# Mutating a minibinder against a sigma factor-like helix-turn-helix protein

The target is a sigma factor-like helix-turn-helix DNA-binding protein from Pseudomonadota.

Target sequence: MGTQHEHEYRIEELERKVAGLQRQMSIQRAIQNKDRSEIQRRLRDLEIKAAVERGLPQKEVAKIYDLSAARVSQIYREARKKA

Starting binder: MKKSEEEKIEEYFEIIYKEGISVMTEFFEEVEKTGKNKKDNKEVYSNARYFLRLAKGILKELEKVVYSEDLKELYKILKFRYEIWEELLKEFEQ

This is the structural model for those sequences.
């Protein structure tokens, strides 16, 4: 009986928090607007390196980052060389 | 136009991903420019820490509403990326 009411409350609370985050981040973005695709790729590669080093199987890392397992292996090998 | 509850929750995941990638990319750009010296990058460190604090609170709320297998998978993935972002921020704050 109260489960639907409680669930609706949680969805509304979530919506408020997400909207708040968007507002705060959009204020920050209004200050700067640059093409960062190459930097984003380098950041992704660092994230993948960290994920593999935490012991996550590379197949699972591939799923998280929407890449092939072979591509993750290549990225990790390259990222280790630049350490 | 009314969205299903699941579509709303999926949209929230996308928003956090987009905002996280943006904030962390800006942070990483400044670290690359100036090296790993956090004294020279106080604003971007503060922004990244603020984002992560907000994202942590949102992850707590998402955990309470993800009961389908698809939503649970999205939660696991976002939580994992959040943890990697936390780890990277701590590493560069040295």
């Amino acid at each position: 009986m109260g489960t639907q009411h409680e669930h609706e409350y949680r969805i509304e609370e979530l919506e408020r928090k997400v909207a708040g985050l968007q507002r705060q981040m959009s204020i920050q973005r209004a200050i700067q607007n640059k093409d960062r695709s190459e930097i984003q790729r380098r950041l992704r590669d660092l994230e993948i390196k960290a994920a593999v080093e935490r012991g996550l199987p590379q197949k699972e890392v591939a799923k998280i980052y929407d890449l092939s397992a072979a591509r993750v292996s290549q990225i990790y090998r390259e990222a280790r060389k630049k350490a | 136009m009314k969205k299903s509850e699941e579509e709303k929750i999926e949209e929230y995941f996308e928003i956090i991903y987009k905002e996280g990638i943006s904030v962390m990319t800006e942070f990483f750009e400044e670290v690359e420019k100036t090296g790993k010296n956090k004294k020279d990058n106080k604003e971007v460190y503060s922004n990244a820490r603020y984002f992560l604090r907000l994202a942590k609170g949102i992850l707590k709320e998402l955990e309470k509403v993800v009961y389908s297998e698809d939503l649970k998978e999205l939660y696991k993935i976002l939580k994992f990326r959040y943890e990697i972002w936390e780890e990277l921020l701590k590493e560069f704050e040295q």

Every structure and binding effect here is inferred by computation, not observed.

## Design 1: V23A, I77K

The binder's Val23 grazes the target's Met25, and its Ile77 rests on the target's Ile64. Swapping in V23A and I77K is predicted to make a stronger binder, which becomes the incumbent. Ala23 settles against Met25, while Lys77 keeps the Ile64 contact. Lysine's long aliphatic stem can plausibly stand in for isoleucine, though either mutation could be responsible.

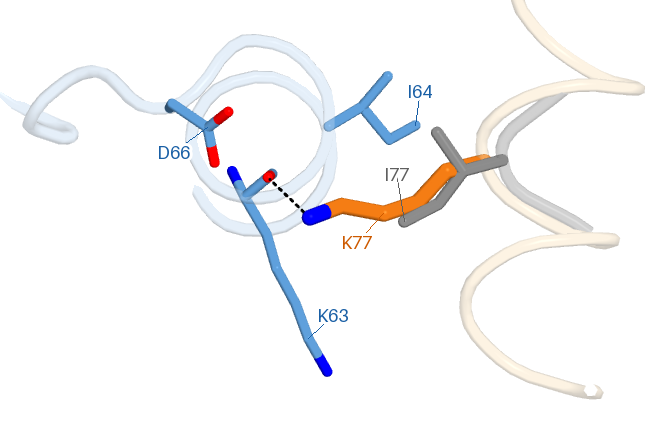
I77K near the target's Lys63, Ile64 and Asp66, with the old side chain gray, the new one orange and target residues blue. The close-ups each come from a single predicted structure, whose polar contacts are dashed; some don't hold up in repeat predictions, and the text doesn't count them.

## Design 2: E19R, M24K, E32L, F51M

The binder's Glu19 and Glu32 pair with the target's Arg29 and Arg42. Glu19 and Phe51 both lie against target Leu21 and Met25, and Met24 brushes target Leu43. Predicted affinity after these mutations stands far below the incumbent's. The binder cannot be placed reliably, so there are no new contacts to read. Removing acids and adding bases opposite target arginines is a likely cause.

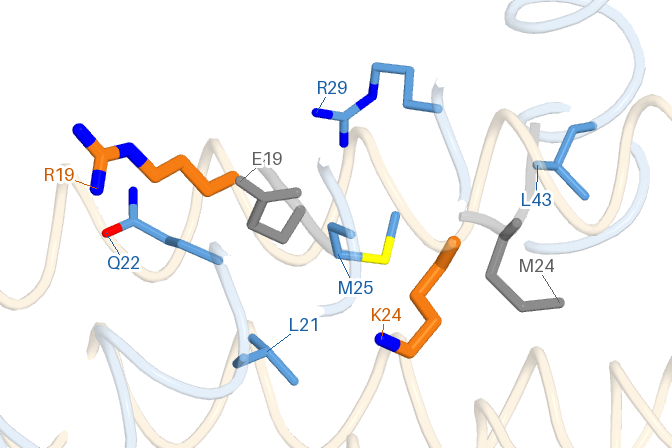
E19R and M24K, laid onto the earlier design's pose, with target Leu21, Gln22, Met25, Arg29 and Leu43.

## Design 3: E32D, F51M, E83K

The binder's Glu32 and Glu83 form salt bridges with target Arg42 and Arg54, and Phe51 covers target Leu21 and Met25. Given these mutations, the model expects diminished binding. Asp32 keeps its bridge, but Met51 trades Leu21 for target Gln24, and Lys83 finds no lasting partner. The lost Arg54 pairing and the missing aromatic ring are both suspects.

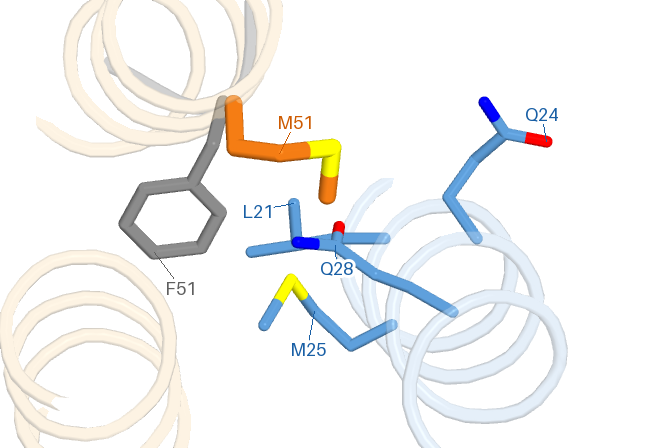
F51M with target Leu21, Gln24, Met25 and Gln28.

## Design 4: E26R, E73S, L88F

The binder's Glu26 just reaches target Arg36, Glu73 has no regular partner, and Leu88 leans on target Glu47. The predicted outcome, compared with the incumbent, is a wash, and the mutations are dropped. Phe88 spreads across target Leu43, Leu46, Glu47 and Ala50, but the binder's Ile84 loses target Ala50 and Ala51. Arg26 meets target Arg29 and brings like charge near Arg36. Gains and costs may cancel.

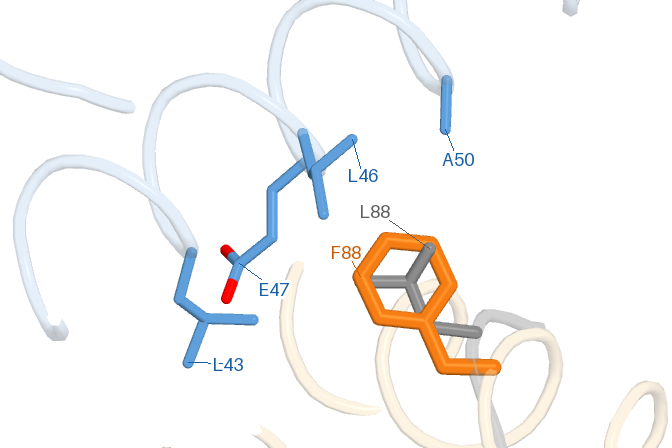
L88F with target Leu43, Leu46, Glu47 and Ala50.

## Design 5: K8D, I58F, L62W, I84S

The binder's Lys8 skims target Ile11, Ile58 sits on target Lys17, Val18 and Leu21, and Leu62 meets target Leu14. Ile84 covers target Glu47, Ala50 and Ala51. Making these swaps is predicted to leave a weaker binder. Asp8 loses touch, Phe58 shifts to Leu14, and Trp62 moves to target Arg10. Ser84 hydrogen-bonds to the Glu47 backbone and target Arg54 but abandons the alanines. Those bonds probably cannot repay the disrupted hydrophobic fit.

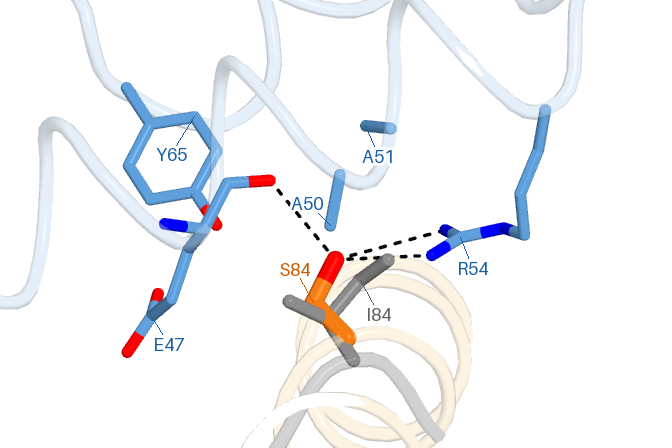
I84S with target Glu47, Ala50, Ala51, Arg54 and Tyr65.

## Design 6: A23R, I58V, R81M, E83K

The binder's Ala23 touches target Met25, and Ile58 spans target Lys17, Val18 and Leu21. Arg81 pairs with target Glu47 beside Ile64 and Tyr65, and Glu83 pairs with target Arg54. Modelled affinity falls far below the incumbent's, and no trustworthy complex emerges. Losing both ion pairs could explain this, as could crowding at position 23 or a gap at 58.

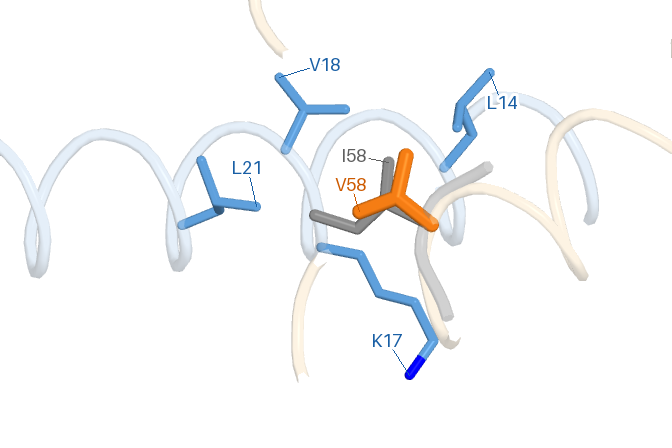
I58V with target Leu14, Lys17, Val18 and Leu21.

## Design 7: I21R, E26D, F28L

The binder's Ile21 and Glu26 only brush target Gln40 and Arg36, while Phe28 lies against target Ile39, Arg42, Leu43 and Leu46. Given these mutations, the model expects improved binding, and this design takes over as incumbent. Arg21 hydrogen-bonds to Gln40, Asp26 forms a salt bridge with Arg36, and Leu28 keeps the ring's partners. The benefit seems to come from firmer polar contacts around a preserved hydrophobic patch.

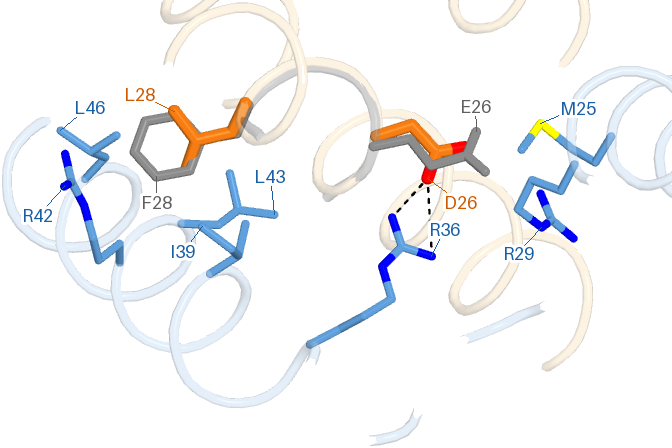
F28L and E26D with target Met25, Arg29, Arg36, Ile39, Arg42, Leu43 and Leu46.

## Design 8: Y12E, L28Q, R81Q

The binder's Tyr12 lies over target Leu14, Glu15 and Val18, Leu28 fills the patch around target Leu43, and Arg81 pairs with target Glu47. The predicted result against the incumbent is a loss. Glu12 keeps its neighbors but sets an acid beside Glu15. Gln28 holds only target Ile39, and Gln81 reduces the salt bridge to a hydrogen bond. Each looks like a poorer chemical match.

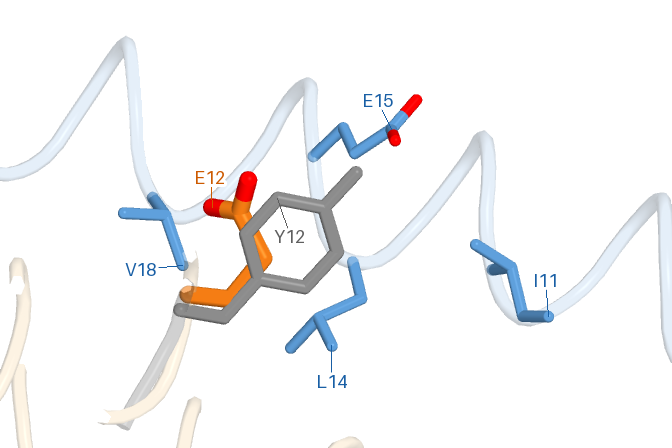
Y12E with target Ile11, Leu14, Glu15 and Val18.

## Design 9: F80D, R81F, E83F

The binder's Phe80 nestles among target Ala51, Leu56 and Ile64, while Arg81 and Glu83 pair with target Glu47 and Arg54. Swapping in these residues should weaken binding, by the model's account. Asp80 only grazes Ile64. Phe81 rests on Ile64 and target Tyr65, and Phe83 on Arg54, but neither can form an ion pair. The binder's Arg21 picks up Glu47, apparently too little to offset putting charge against a greasy patch and rings against charges.

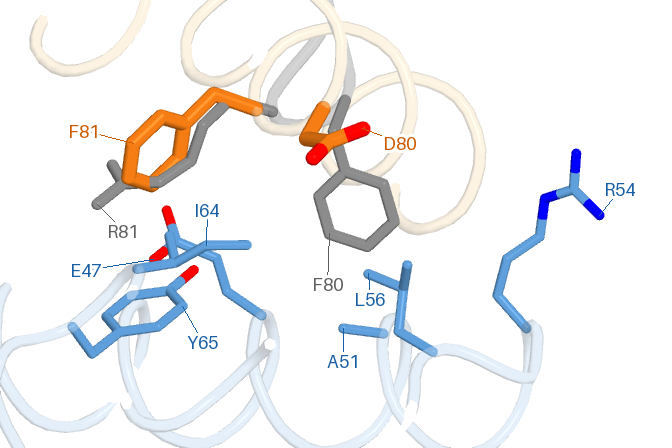
R81F and F80D with target Glu47, Ala51, Arg54, Leu56, Ile64 and Tyr65.

## Design 10: K8R, I15L, T25S, A55G

The binder's Lys8 now has no consistent partner, and Ile15 touches target Val18 and Gln22. Thr25 meets target Arg36, Ile39 and Gln40, and Ala55 meets target Leu21. Predicted affinity rises above the incumbent's, so these mutations are carried forward. Arg8 forms a salt bridge with target Glu15, which also gains a hydrogen bond from the binder's Tyr12. Leu15 exchanges Val18 for target Met25, Ser25 keeps only Ile39, and Gly55 loses contact. The network around Glu15 is an attractive explanation, but it is not isolated.

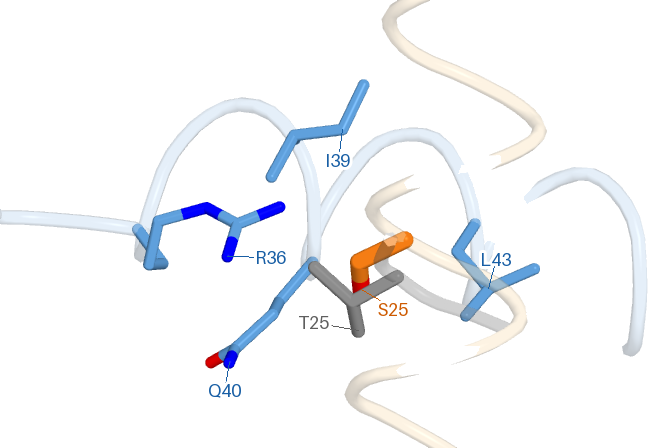
T25S with target Arg36, Ile39, Gln40 and Leu43.

## Design 11: E5D, D26E, I84L

The binder's Glu5 hydrogen-bonds to target His7 and touches Ile11, Asp26 pairs with target Arg36, and Ile84 contacts target Glu47, Ala50, Ala51 and Arg54. Given these mutations, the model expects greatly diminished binding. Asp5 loses His7, and Leu84 loses Arg54. Glu26 keeps its bridge and adds target Gln28 and Arg29, while the binder's Phe51 slips off target Leu21. Side-chain length and branching may matter, but the contacts hardly explain so large a drop.

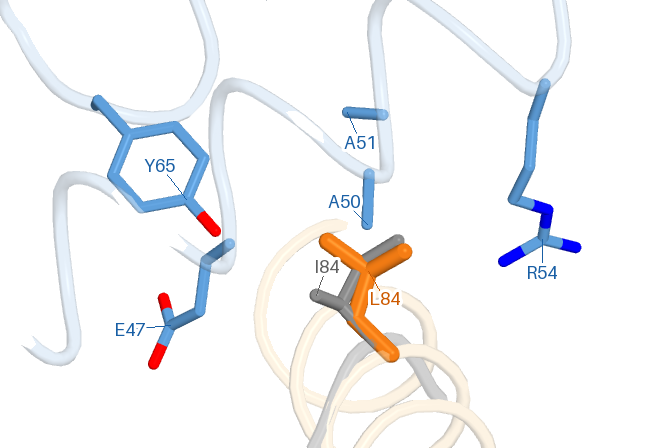
I84L with target Glu47, Ala50, Ala51, Arg54 and Tyr65.

## Design 12: R21F, E61I, K77P, R81Y

The binder's Arg21 rests on target Gln40, Glu61 on target Leu14 and Lys17, and Lys77 on target Ile64, while Arg81 pairs with target Glu47. The computed outcome relative to the incumbent is a heavy loss, with no credible binding arrangement. Proline probably distorts the binder's third helix, and tyrosine cannot replace the charge facing Glu47.

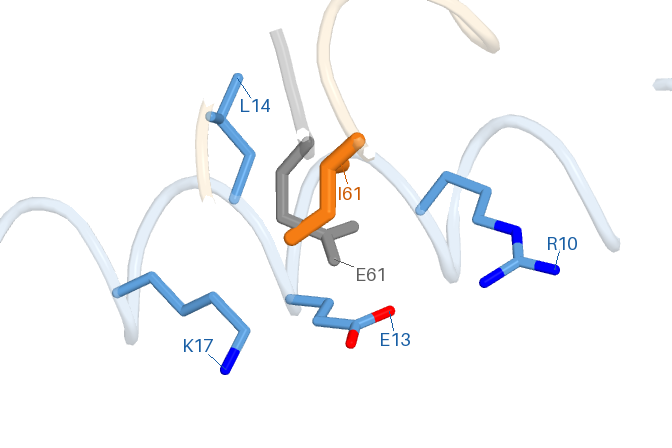
E61I with target Arg10, Glu13, Leu14 and Lys17.

## Design 13: S22N, E43K, Y67E

The binder's Ser22 and Glu43 make no lasting target contact, and Tyr67, in a loop, skims target His7. Swapping in these residues is predicted to give a stronger binder, the new incumbent. Asn22 reaches target Arg36, although the binder's Glu29 loses its bridge to that arginine. Lys43 stays clear of the target, and Glu67 still only skims His7. These small shifts do not clearly account for the gain.

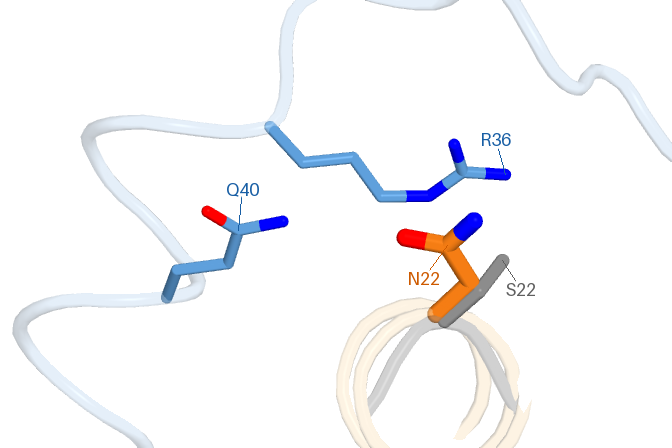
S22N with target Arg36 and Gln40.

## Design 14: E5Q, R21D, F80Y

The binder's Glu5 hydrogen-bonds to target His7, Arg21 touches target Gln40, and Phe80 sits among target Ala51, Leu56 and Ile64. Predicted affinity afterward stands far below the incumbent's. Gln5 bonds to target Gln4, His7 and Glu8, but the binder's Arg8 and Tyr12 lose their polar links to target Glu15. Asp21 bonds to Gln40 yet approaches target Glu47, and Tyr80 loses Ala51. Charge repulsion and a hydroxyl in a nonpolar patch may both contribute.

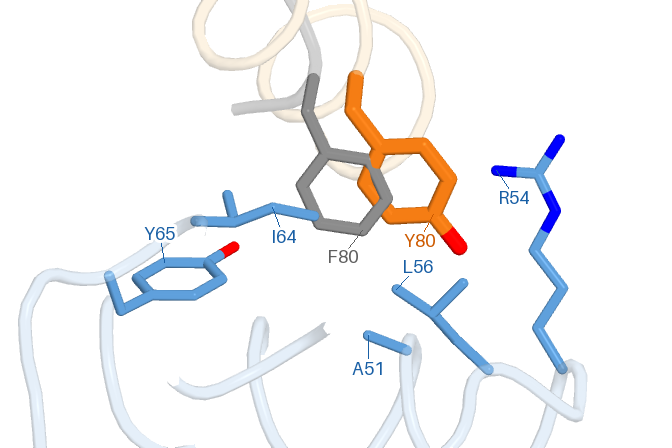
F80Y with target Ala51, Arg54, Leu56, Ile64 and Tyr65.

## Design 15: I9V, I16L, D40K

The binder's Ile9 brushes target Ile11 and Leu14, Ile16 brushes target Leu21, and Asp40 has no regular partner. Given these mutations, the model expects weaker binding. Val9 grazes only Ile11, and neither Leu16 nor Lys40 holds the target. The binder's Arg8 and Tyr12 again lose their bonds to target Glu15, suggesting that peripheral changes can unsettle the first helix.

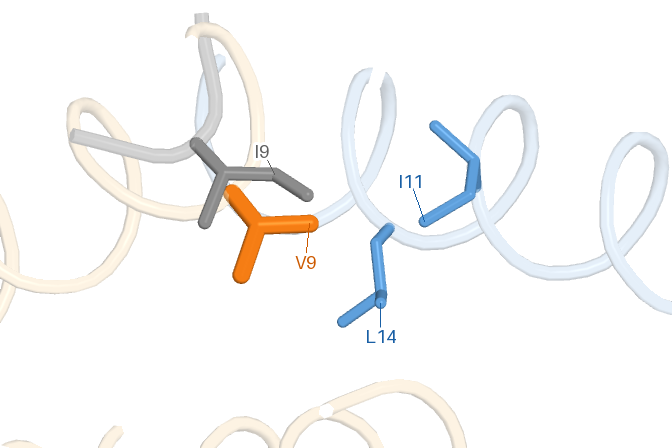
I9V with target Ile11 and Leu14.

## Design 16: Y12L, R53K, K64L

The binder's Tyr12 covers target Leu14 and Val18 and hydrogen-bonds to Glu15. Arg53 has no steady partner, and Lys64 lies against target Arg10 despite their like charges. Against the incumbent, the predicted outcome is a loss. Leu12 keeps the packing but cannot make the hydrogen bond, Lys53 stays unengaged, and Leu64 scarcely reaches Arg10. The binder's Leu15 also leaves target Leu21 and Met25. Relieving the repulsion apparently does not cover these losses.

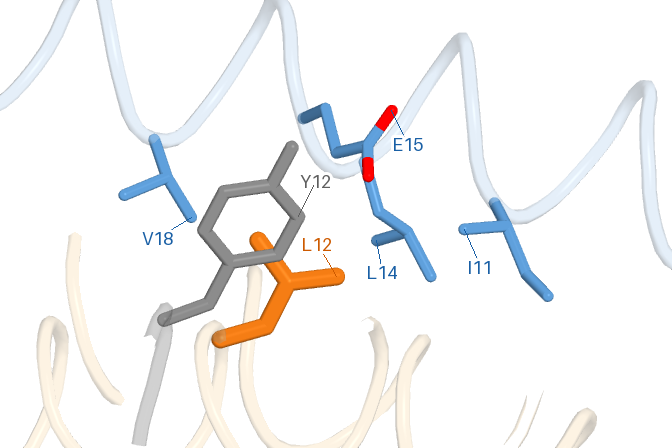
Y12L with target Ile11, Leu14, Glu15 and Val18.

## Design 17: K2T, E5Q, F13L

The binder's Lys2 and Phe13 have no stable target contacts, while Glu5 engages target His7 and Ile11. These swaps are predicted to leave a weaker binder. Thr2 and Leu13 remain unengaged, and Gln5 bonds to His7 and target Glu8. The binder's Tyr12 loses its bond to target Glu15, and its Leu15 leaves target Leu21 and Met25. The first helix may have shifted, whether through Gln5 or altered internal packing at position 13.

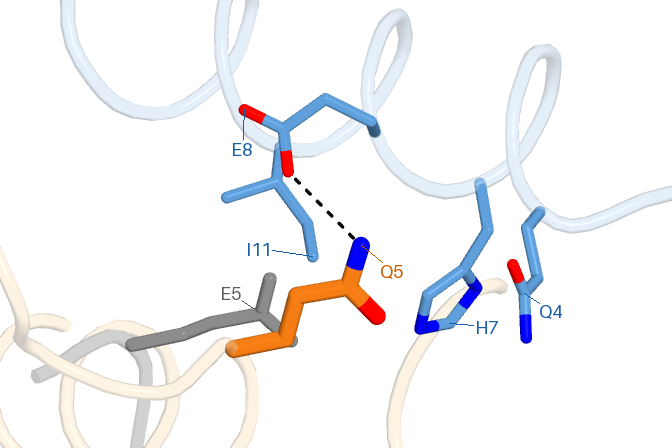
E5Q with target Gln4, His7, Glu8 and Ile11.

## What this target wants

The best binder is design 13, which accumulates the mutations of designs 1, 7, 10 and 13. It has a confidently modelled interface and is predicted to bind far better than the start.

Final binder: MKKSEEERIEEYFELIYKEGRNAMSDFLEEVEKTGKNKKDNKKVYSNARYFLRLGKGILKELEKVVESEDLKELYKKLKFRYEIWEELLKEFEQ

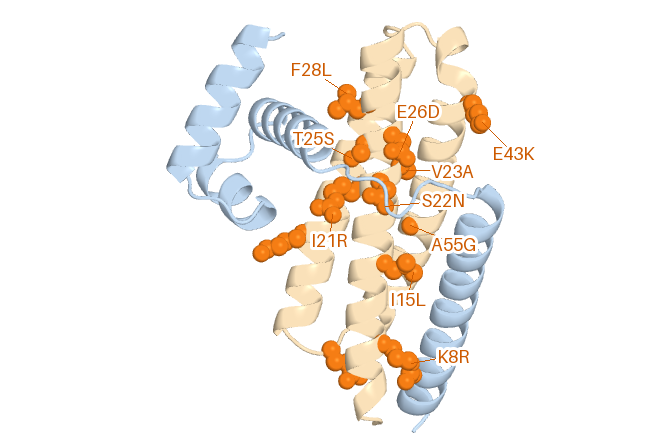
The final complex, with the target pale blue, the binder pale orange and side chains that differ from the start as orange spheres.

Because mutations always came in groups, each preference below is an inference.

The predictions favor closely fitted hydrophobic side chains. The binder's Tyr12, Leu15, Phe51, Leu54, Ile58, Leu62 and Val65 cover the target's stripe of Ile11, Leu14, Val18, Leu21 and Met25. The binder's Leu28 serves target Ile39, Leu43 and Leu46, while its Phe80 and Ile84 together cover target Ala50, Ala51, Leu56 and Ile64.

Around these patches, the predictions favor complementary charge. Binder acids at 26, 32, 83 and 87 face target Arg36, Arg42 and Arg54, with aspartate preferred at 26. Binder Arg8, Lys77 and Arg81 meet target Glu15, Asp66 and Glu47. Binder Glu5 and Tyr12 supply hydrogen bonds to target His7 and Glu15, and Arg21 suits the space by target Gln40.

The predictions disfavor polar residues at binder positions 28, 80 and 84, acids at 8, 12 and 21, proline within a helix, and giving up the charges at 81 and 83. Even conservative replacements at 5, 58, 80 and 84 appear only in designs predicted to bind worse, so shape seems to matter alongside chemical class.